# A nanobody against a Demequina Hsp90 activator homologue, swap by swap

The surface this nanobody covers is built from helices, strands and the loops around them, and it mixes aromatic side chains with acidic ones. It belongs to a Demequina protein annotated as containing an Activator of Hsp90 ATPase homologue 1/2-like C-terminal domain.

Target: MDAVDVPDPALRGEVLNEPDGPVLRFERIVPAGPAAVWEAVTSRDGTAAWSFPLEFEPRAGGSVLFDSGEMGTISGTVVAWDPGALLEYEWGGPEGRWHVRFVIEPAGDSDGSVITFEHLSPDPHHPDYAAGWHWHLDRLEQYLAGDTPAQVPQDEHFEELQRLYSGAEG

Starting nanobody: QVQLQESGGGLVQAGGSLRLSCAASGNIFFLFLMGWYRQAPGKEREFVAAIGYSGSTKYADSVKGRFTISRDNAKNTVYLQMNSLKPEDTAVYYCASFFGVYWGQGTQVTVSS

This is the structural model for those sequences.
């Protein structure tokens, strides 16, 4: 089945002011159940298909590994691990912080899910993160729909996303 | 995939300057946040500077005021202007993208007294 990008403006992420700092949040409804979403965001094959390969130790305090190939492996920490419901992990340093959370819930009276994705305390580069995460969440939706996610990052759609989040009127 | 290639390293006397370049190609998502790290012999790799696609920058305290990172998005190239160089700046300098997921091969900078 060929996935069609949803033109709904509600697909945009927004930055929210929270007590512990700003949070970049996206909310997405997908036609896949919580178990399928969980597989997509936690398995090596799933993460490789829509993002890049990740390997998780399946518990809070476990490691998350970013395999960069010949240059080595970079690691982070699982903050929360609740299969089918909550994934939270972090990685980063002085250049920026990758602290993200996926909350997965059944989509009411359908066999789909509501995904709440958050990038916690984004650094001052957040417009770049927002466009990137928007694009990757679209790819996650393609994967969950059974399609092969697009691999062309410079297409017109991606450039529109960069304009949307840069603070310029688009 | 992303390919990163550094250039501009060399030998310079203390107080001198060098400009490093990093030519990048590949998936533009992984080029949003780019930066420079360095590794001196026998030491752990350390952060030097980073720049976002929109131009926002960060610097390690040890290089603030002496080093300037910049980028040319039309060329997918990131630059590190290094001024007032000190012997402790001697290291292999690596271009990196996306929190260090992709790395270049490194370019040697040697600062002699």

Every structure and outcome here is computed, and none has been measured. Residues are numbered sequentially along each chain, without an antibody numbering scheme. Each trial alters the nanobody and is compared with the running best, initially the starting design.

## Trial 1: S56G/G100F

What happens with glycine at 56 in CDR2 and phenylalanine at 100 in CDR3?

Prediction: The pair is damaging. Originally, S56 only brushes the target's P124 and H125, and G100 its I74. The variant has no reliable pose, so neither the added flexibility nor the added bulk can be singled out.

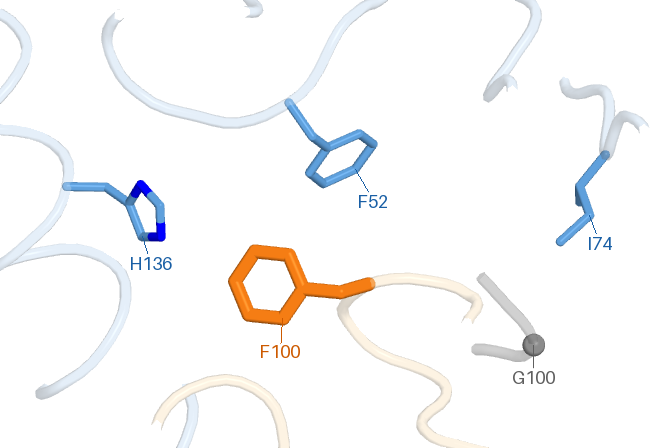
G100F overlaid on the earlier pose near target F52, I74 and H136, with the old side chain gray, the new one orange and target residues blue. Throughout, dashed lines are the polar contacts of just the one model drawn; a bond that most other predictions lack is treated as absent in the text.

## Trial 2: G26Y/G52D

How does the nanobody take tyrosine at 26 in CDR1 and aspartate at 52 in CDR2?

Prediction: It binds worse. G26 makes no lasting contact, while G52 grazes the target's H125 and D128. An aspartate might repel D128, but with two swaps and an uncertain pose, that remains a guess.

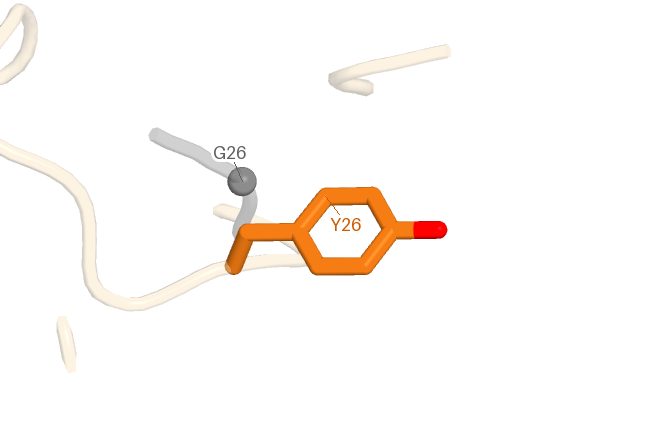
G26Y overlaid on the earlier pose, with no target residue close enough to draw.

## Trial 3: L33F/F99I

What if CDR1 gains an aromatic ring while CDR3 gives one up?

Prediction: This is a loss. L33 rests against the target's H125, and F99 lies among its W91, E95, G96, R97, W98 and Y129. Both replacements stay hydrophobic but change shape. No dependable pose emerges to show which matters.

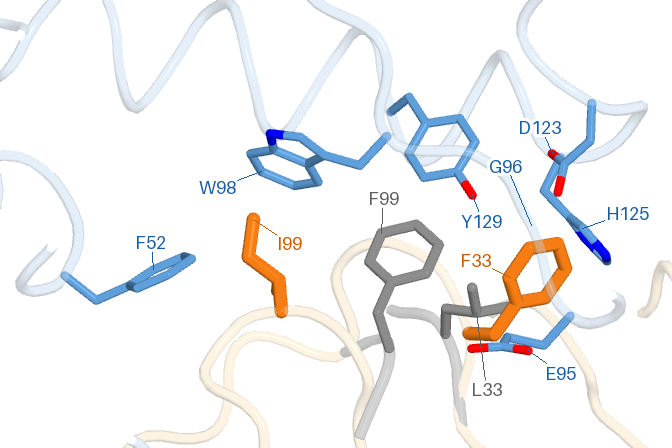
L33F/F99I overlaid on the earlier pose near target F52, E95, W98, H125 and Y129.

## Trial 4: S54N

Can asparagine stand in for serine in CDR2?

Prediction: The swap is damaging. S54 hydrogen-bonds through its backbone to the target's D128. A larger side chain could disturb that close approach, although the variant's placement is too uncertain to tell.

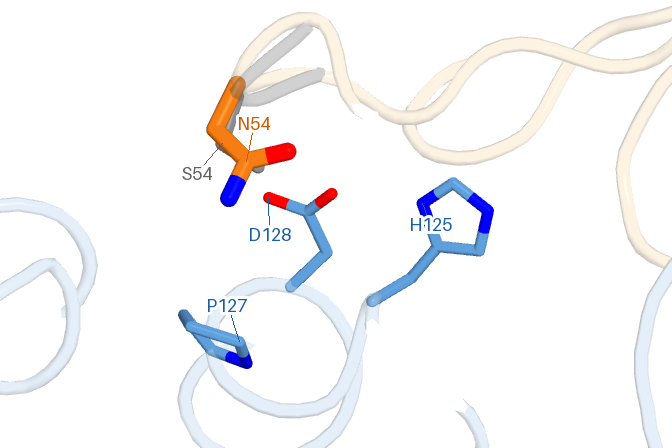
S54N overlaid on the earlier pose near target H125, P127 and D128.

## Trial 5: F99A

What does trimming this CDR3 ring to a methyl group do?

Prediction: It is tolerated, with about the same result, and the starting design remains the running best. Of F99's broad set of target neighbors, alanine keeps only W98. The nanobody's Y53 and S54 also lose their backbone hydrogen bonds to target D128. The contacts do not explain why so much can go at so little cost.

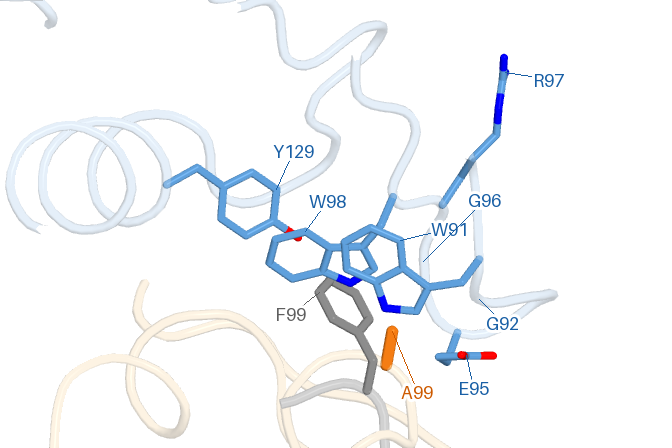
F99A with target W91, E95, R97, W98 and Y129.

## Trial 6: F29A

What does the same trim do in CDR1?

Prediction: The design binds better, and F29A enters the running best. F29 lies against the target's G132 and H136, whereas A29 meets W135 and F158.

The surrounding loop adjusts. N27 gains a hydrogen bond to the backbone of target Q151, F30 reaches target H136, and F32 trades target F158 for Y129. The large ring may have been keeping CDR1 from settling against the helix.

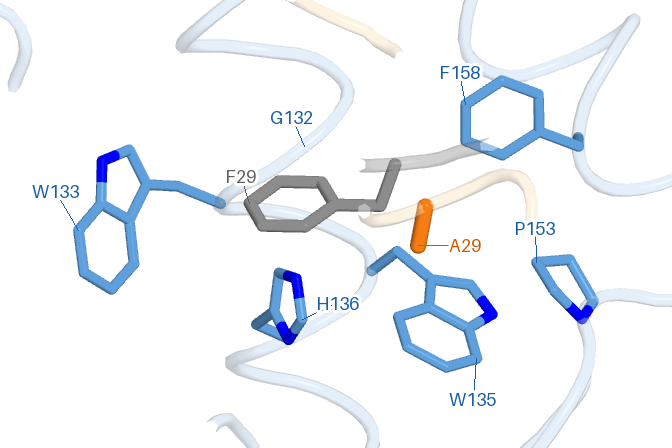
F29A with target G132, W135, H136, P153 and F158.

## Trial 7: Y53F/G100E

How does removing a hydroxyl in CDR2 combine with adding an acid in CDR3?

Prediction: Together they are advantageous, and both carry forward. F53 keeps tyrosine's backbone hydrogen bond to target D128 and its contact with Q162, and adds F158. G100 only skims the target's S68 and I74, but E100 lies against G93 and hydrogen-bonds to its backbone.

Elsewhere, A29 gains a backbone hydrogen bond to target H136, F32 shifts from target D128 and Y129 to A131 and F158, and framework Y37 loses its bond to target E95. The new polar anchors plausibly help, but neither swap is tested alone.

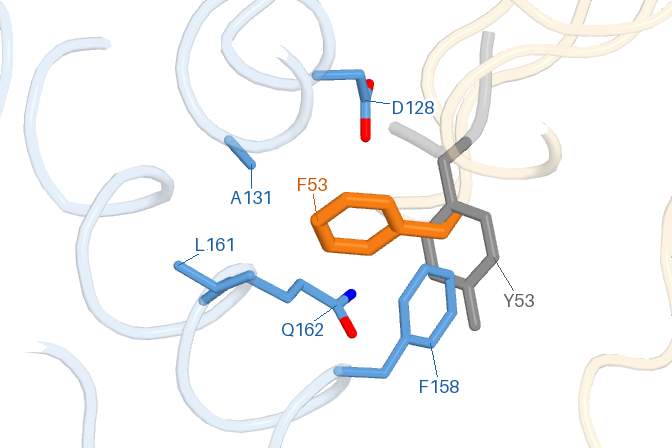
Y53F with target D128, A131, F158, L161 and Q162.

## Trial 8: V101E

What about another glutamate, next door in CDR3?

Prediction: It brings a large loss. Valine and glutamate both touch the target's F52 and F66, but those rings offer a charge little to compensate for shedding water, a likely source of the penalty. Framework R45 picks up target M71, while in CDR1, N27 loses target Q151 and I28 loses P153 and F158.

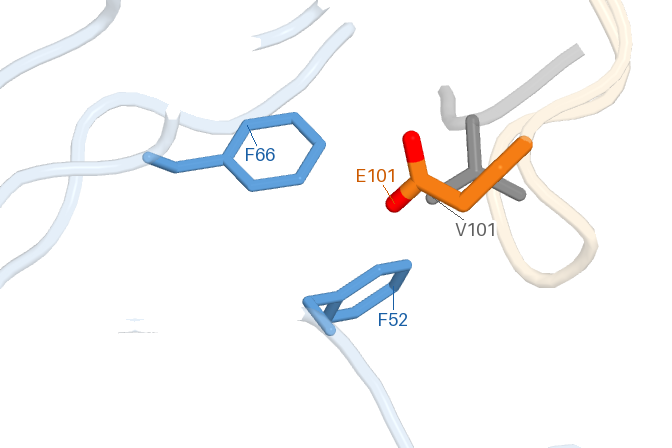
V101E with target F52 and F66, the old binder overlaid on the new pose.

## Trial 9: N27Q/K58L

What comes of a longer amide in CDR1 and a leucine in CDR2?

Prediction: The variant binds far worse. K58 forms salt bridges with the target's E95 and D123, which uncharged leucine exchanges for contact with H125. Q27 still hydrogen-bonds to target Q151, though no longer to its backbone, and A29 and F30 lose hold of target H136. Lost charge pairing is an appealing explanation, but the CDR1 swap could contribute too.

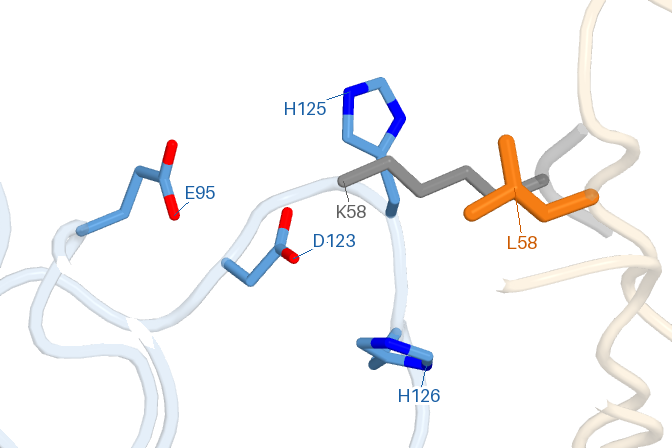
K58L with target E95, D123, H125 and H126.

## Trial 10: F53V

Will a small, branched side chain serve at 53 in CDR2?

Prediction: The swap is severely damaging. Valine retains target F158 but gives up Q162 and the backbone hydrogen bond to D128. The nanobody's S56 also loses its bond to D128, though F98 gains target H136. An aromatic ring's reach seems to help seat CDR2.

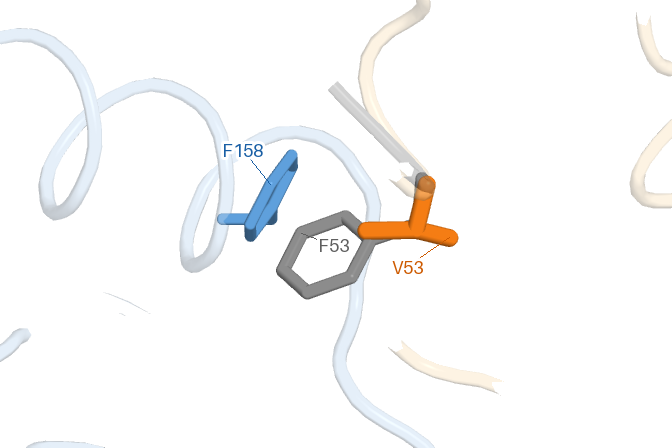
F53V with target F158, the old binder overlaid on the new pose.

## Trial 11: F32L

Can leucine do the job of this CDR1 phenylalanine?

Prediction: Binding is much worse. F32 spans the target's A131, G132, W135, F158 and L161, of which leucine reaches only F158. A29 also loses its bond to target H136. Hydrophobicity alone appears insufficient here, probably because a broad, flat ring is needed to bridge these helical residues.

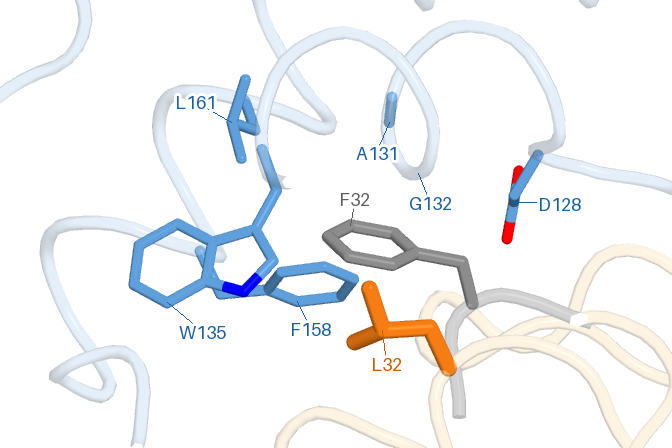
F32L with target A131, G132, W135, F158 and L161.

## Trial 12: S54N

How does this CDR2 swap fare in the current running best?

Prediction: It is a large loss. S54 now bonds to target D128 through both backbone and side chain, and touches Q162. Asparagine keeps a hydrogen bond to D128 but loses the backbone bond and Q162.

The nanobody's I28 and Y102 gain target V152 and S68, but the N27–Q151, A29–H136 and K58–E95 links to the target disappear. Both tests of this swap suggest that serine's compactness matters.

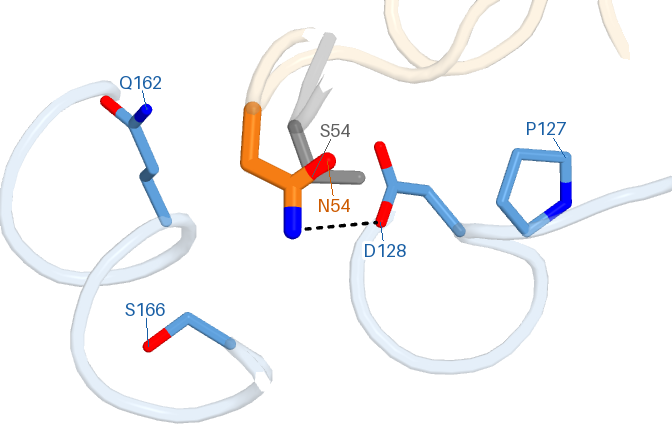
S54N with target P127, D128, Q162 and S166.

## Trial 13: F32Y/F99R

What if CDR1 gains a hydroxyl and CDR3 a positive charge?

Prediction: The combination is strongly damaging. Y32 keeps target G132 and F158 but exchanges A131, W135 and L161 for D128 and Y129. R99 keeps target F52, W91 and W98, yet loses W133, H136 and the backbone hydrogen bond to W91. The A29–H136 and F98–G132 links to the target also go. Either swap could be responsible, since both add polarity to largely nonpolar surroundings.

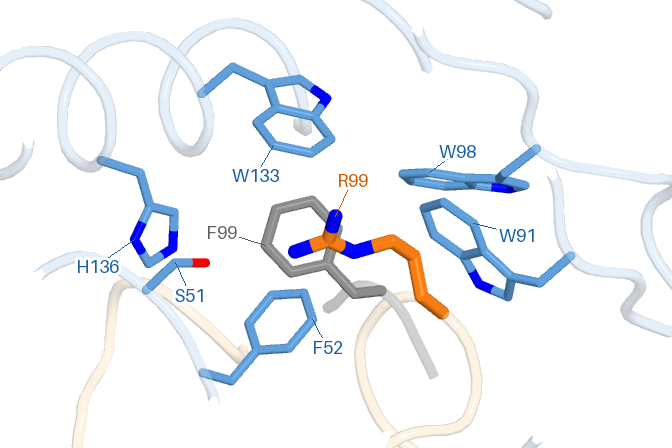
F99R with target F52, W91, W98, W133 and H136.

## Trial 14: A29L

How does an intermediate size work at 29 in CDR1?

Prediction: The design binds far worse. Alanine sits against target W135 and bonds through its backbone to H136, whereas leucine merely grazes F52. Neighboring N27, I28 and F30 lose target Q151, F158 and H136, respectively. With alanine favored over both leucine and phenylalanine, space here looks tight.

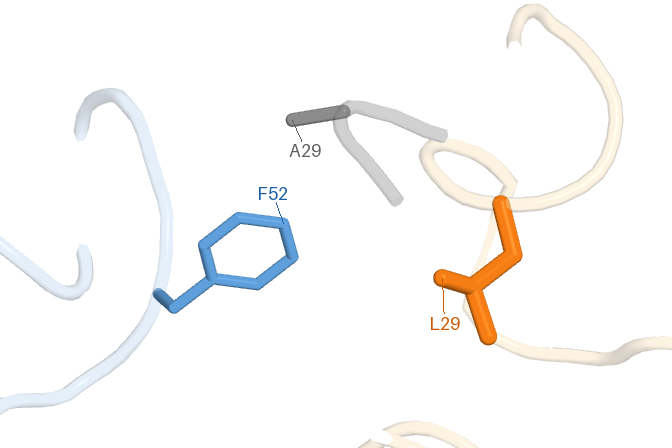
A29L with target F52, the old binder overlaid on the new pose.

## Trial 15: F53Y/S56I

What follows from restoring tyrosine at 53 and placing isoleucine at 56 in CDR2?

Prediction: This is a gain, and the pair joins the running best. Y53 keeps phenylalanine's contacts with target D128, F158 and Q162. Position 56 trades hydrogen bonds to target H126 and D128 for packing against H126 and P127, whose rings can suit a hydrophobic side chain. The contacts point toward isoleucine, but its effect is not isolated.

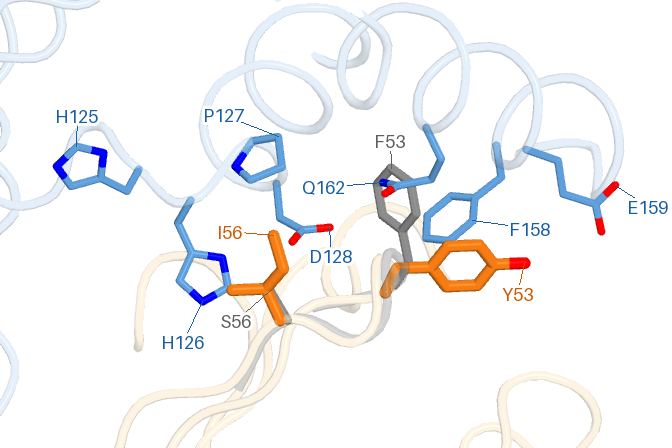
F53Y/S56I with target H126, P127, D128, F158 and Q162.

## Trial 16: L31D

What does aspartate do at 31 in CDR1?

Prediction: It is heavily damaging. Neither side chain makes a steady target contact, so direct interactions offer no explanation. The nanobody's Y102 gains target F52, while N27, I28 and A29 lose target Q151, F158 and H136. Leucine may support the loop's shape, or the added charge may be unwelcome near an acidic target.

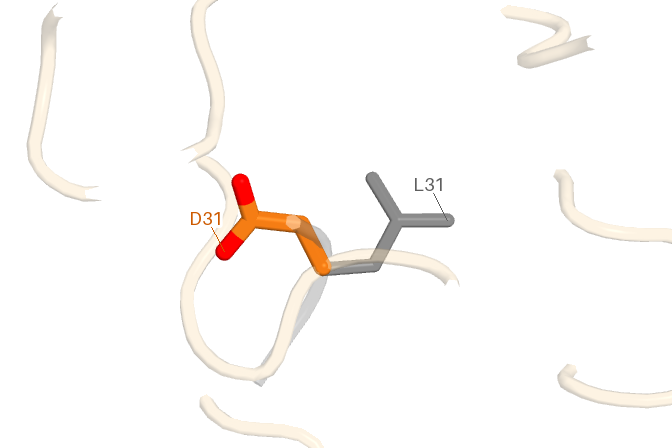
L31D, with no target residue close enough to draw.

## The overall best: F29A/S56I/G100E

The design from trial 15 is the overall best, with position 53 back at its original tyrosine. It is predicted to bind far better than the start, with a confidently modelled interface.

Final nanobody: QVQLQESGGGLVQAGGSLRLSCAASGNIAFLFLMGWYRQAPGKEREFVAAIGYSGITKYADSVKGRFTISRDNAKNTVYLQMNSLKPEDTAVYYCASFFEVYWGQGTQVTVSS

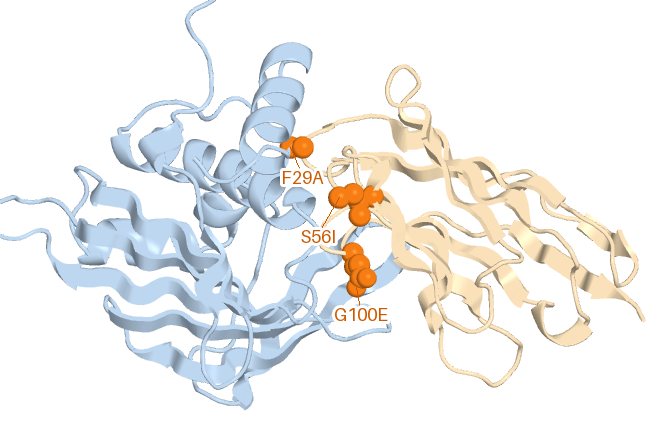
The final complex, with the target pale blue, the nanobody pale orange and side chains that differ from the start as orange spheres.

## What this target wants

In CDR1, the predictions favor a small alanine at 29 beside target W135 and H136, and phenylalanine at 32 spanning A131, W135, F158 and L161. They also favor keeping leucine at 31 over aspartate, despite its lack of contact.

In CDR2, they favor an aromatic ring at 53 against target F158 and Q162, and a compact serine at 54 bonding to D128. Isoleucine at 56 against target P127 and lysine at 58 between E95 and D123 fit well, though the evidence comes from paired swaps.

In CDR3, F99 and V101 cover the aromatic patch around target F52 and W91, although alanine at 99 is tolerated in the starting design. Glutamate at 100, also introduced in a pair, finds the backbone of target G93.

The predictions argue against extra bulk at 29 or 54, smaller aliphatic replacements for the rings at 32 or 53, and a negative charge at 31 or 101.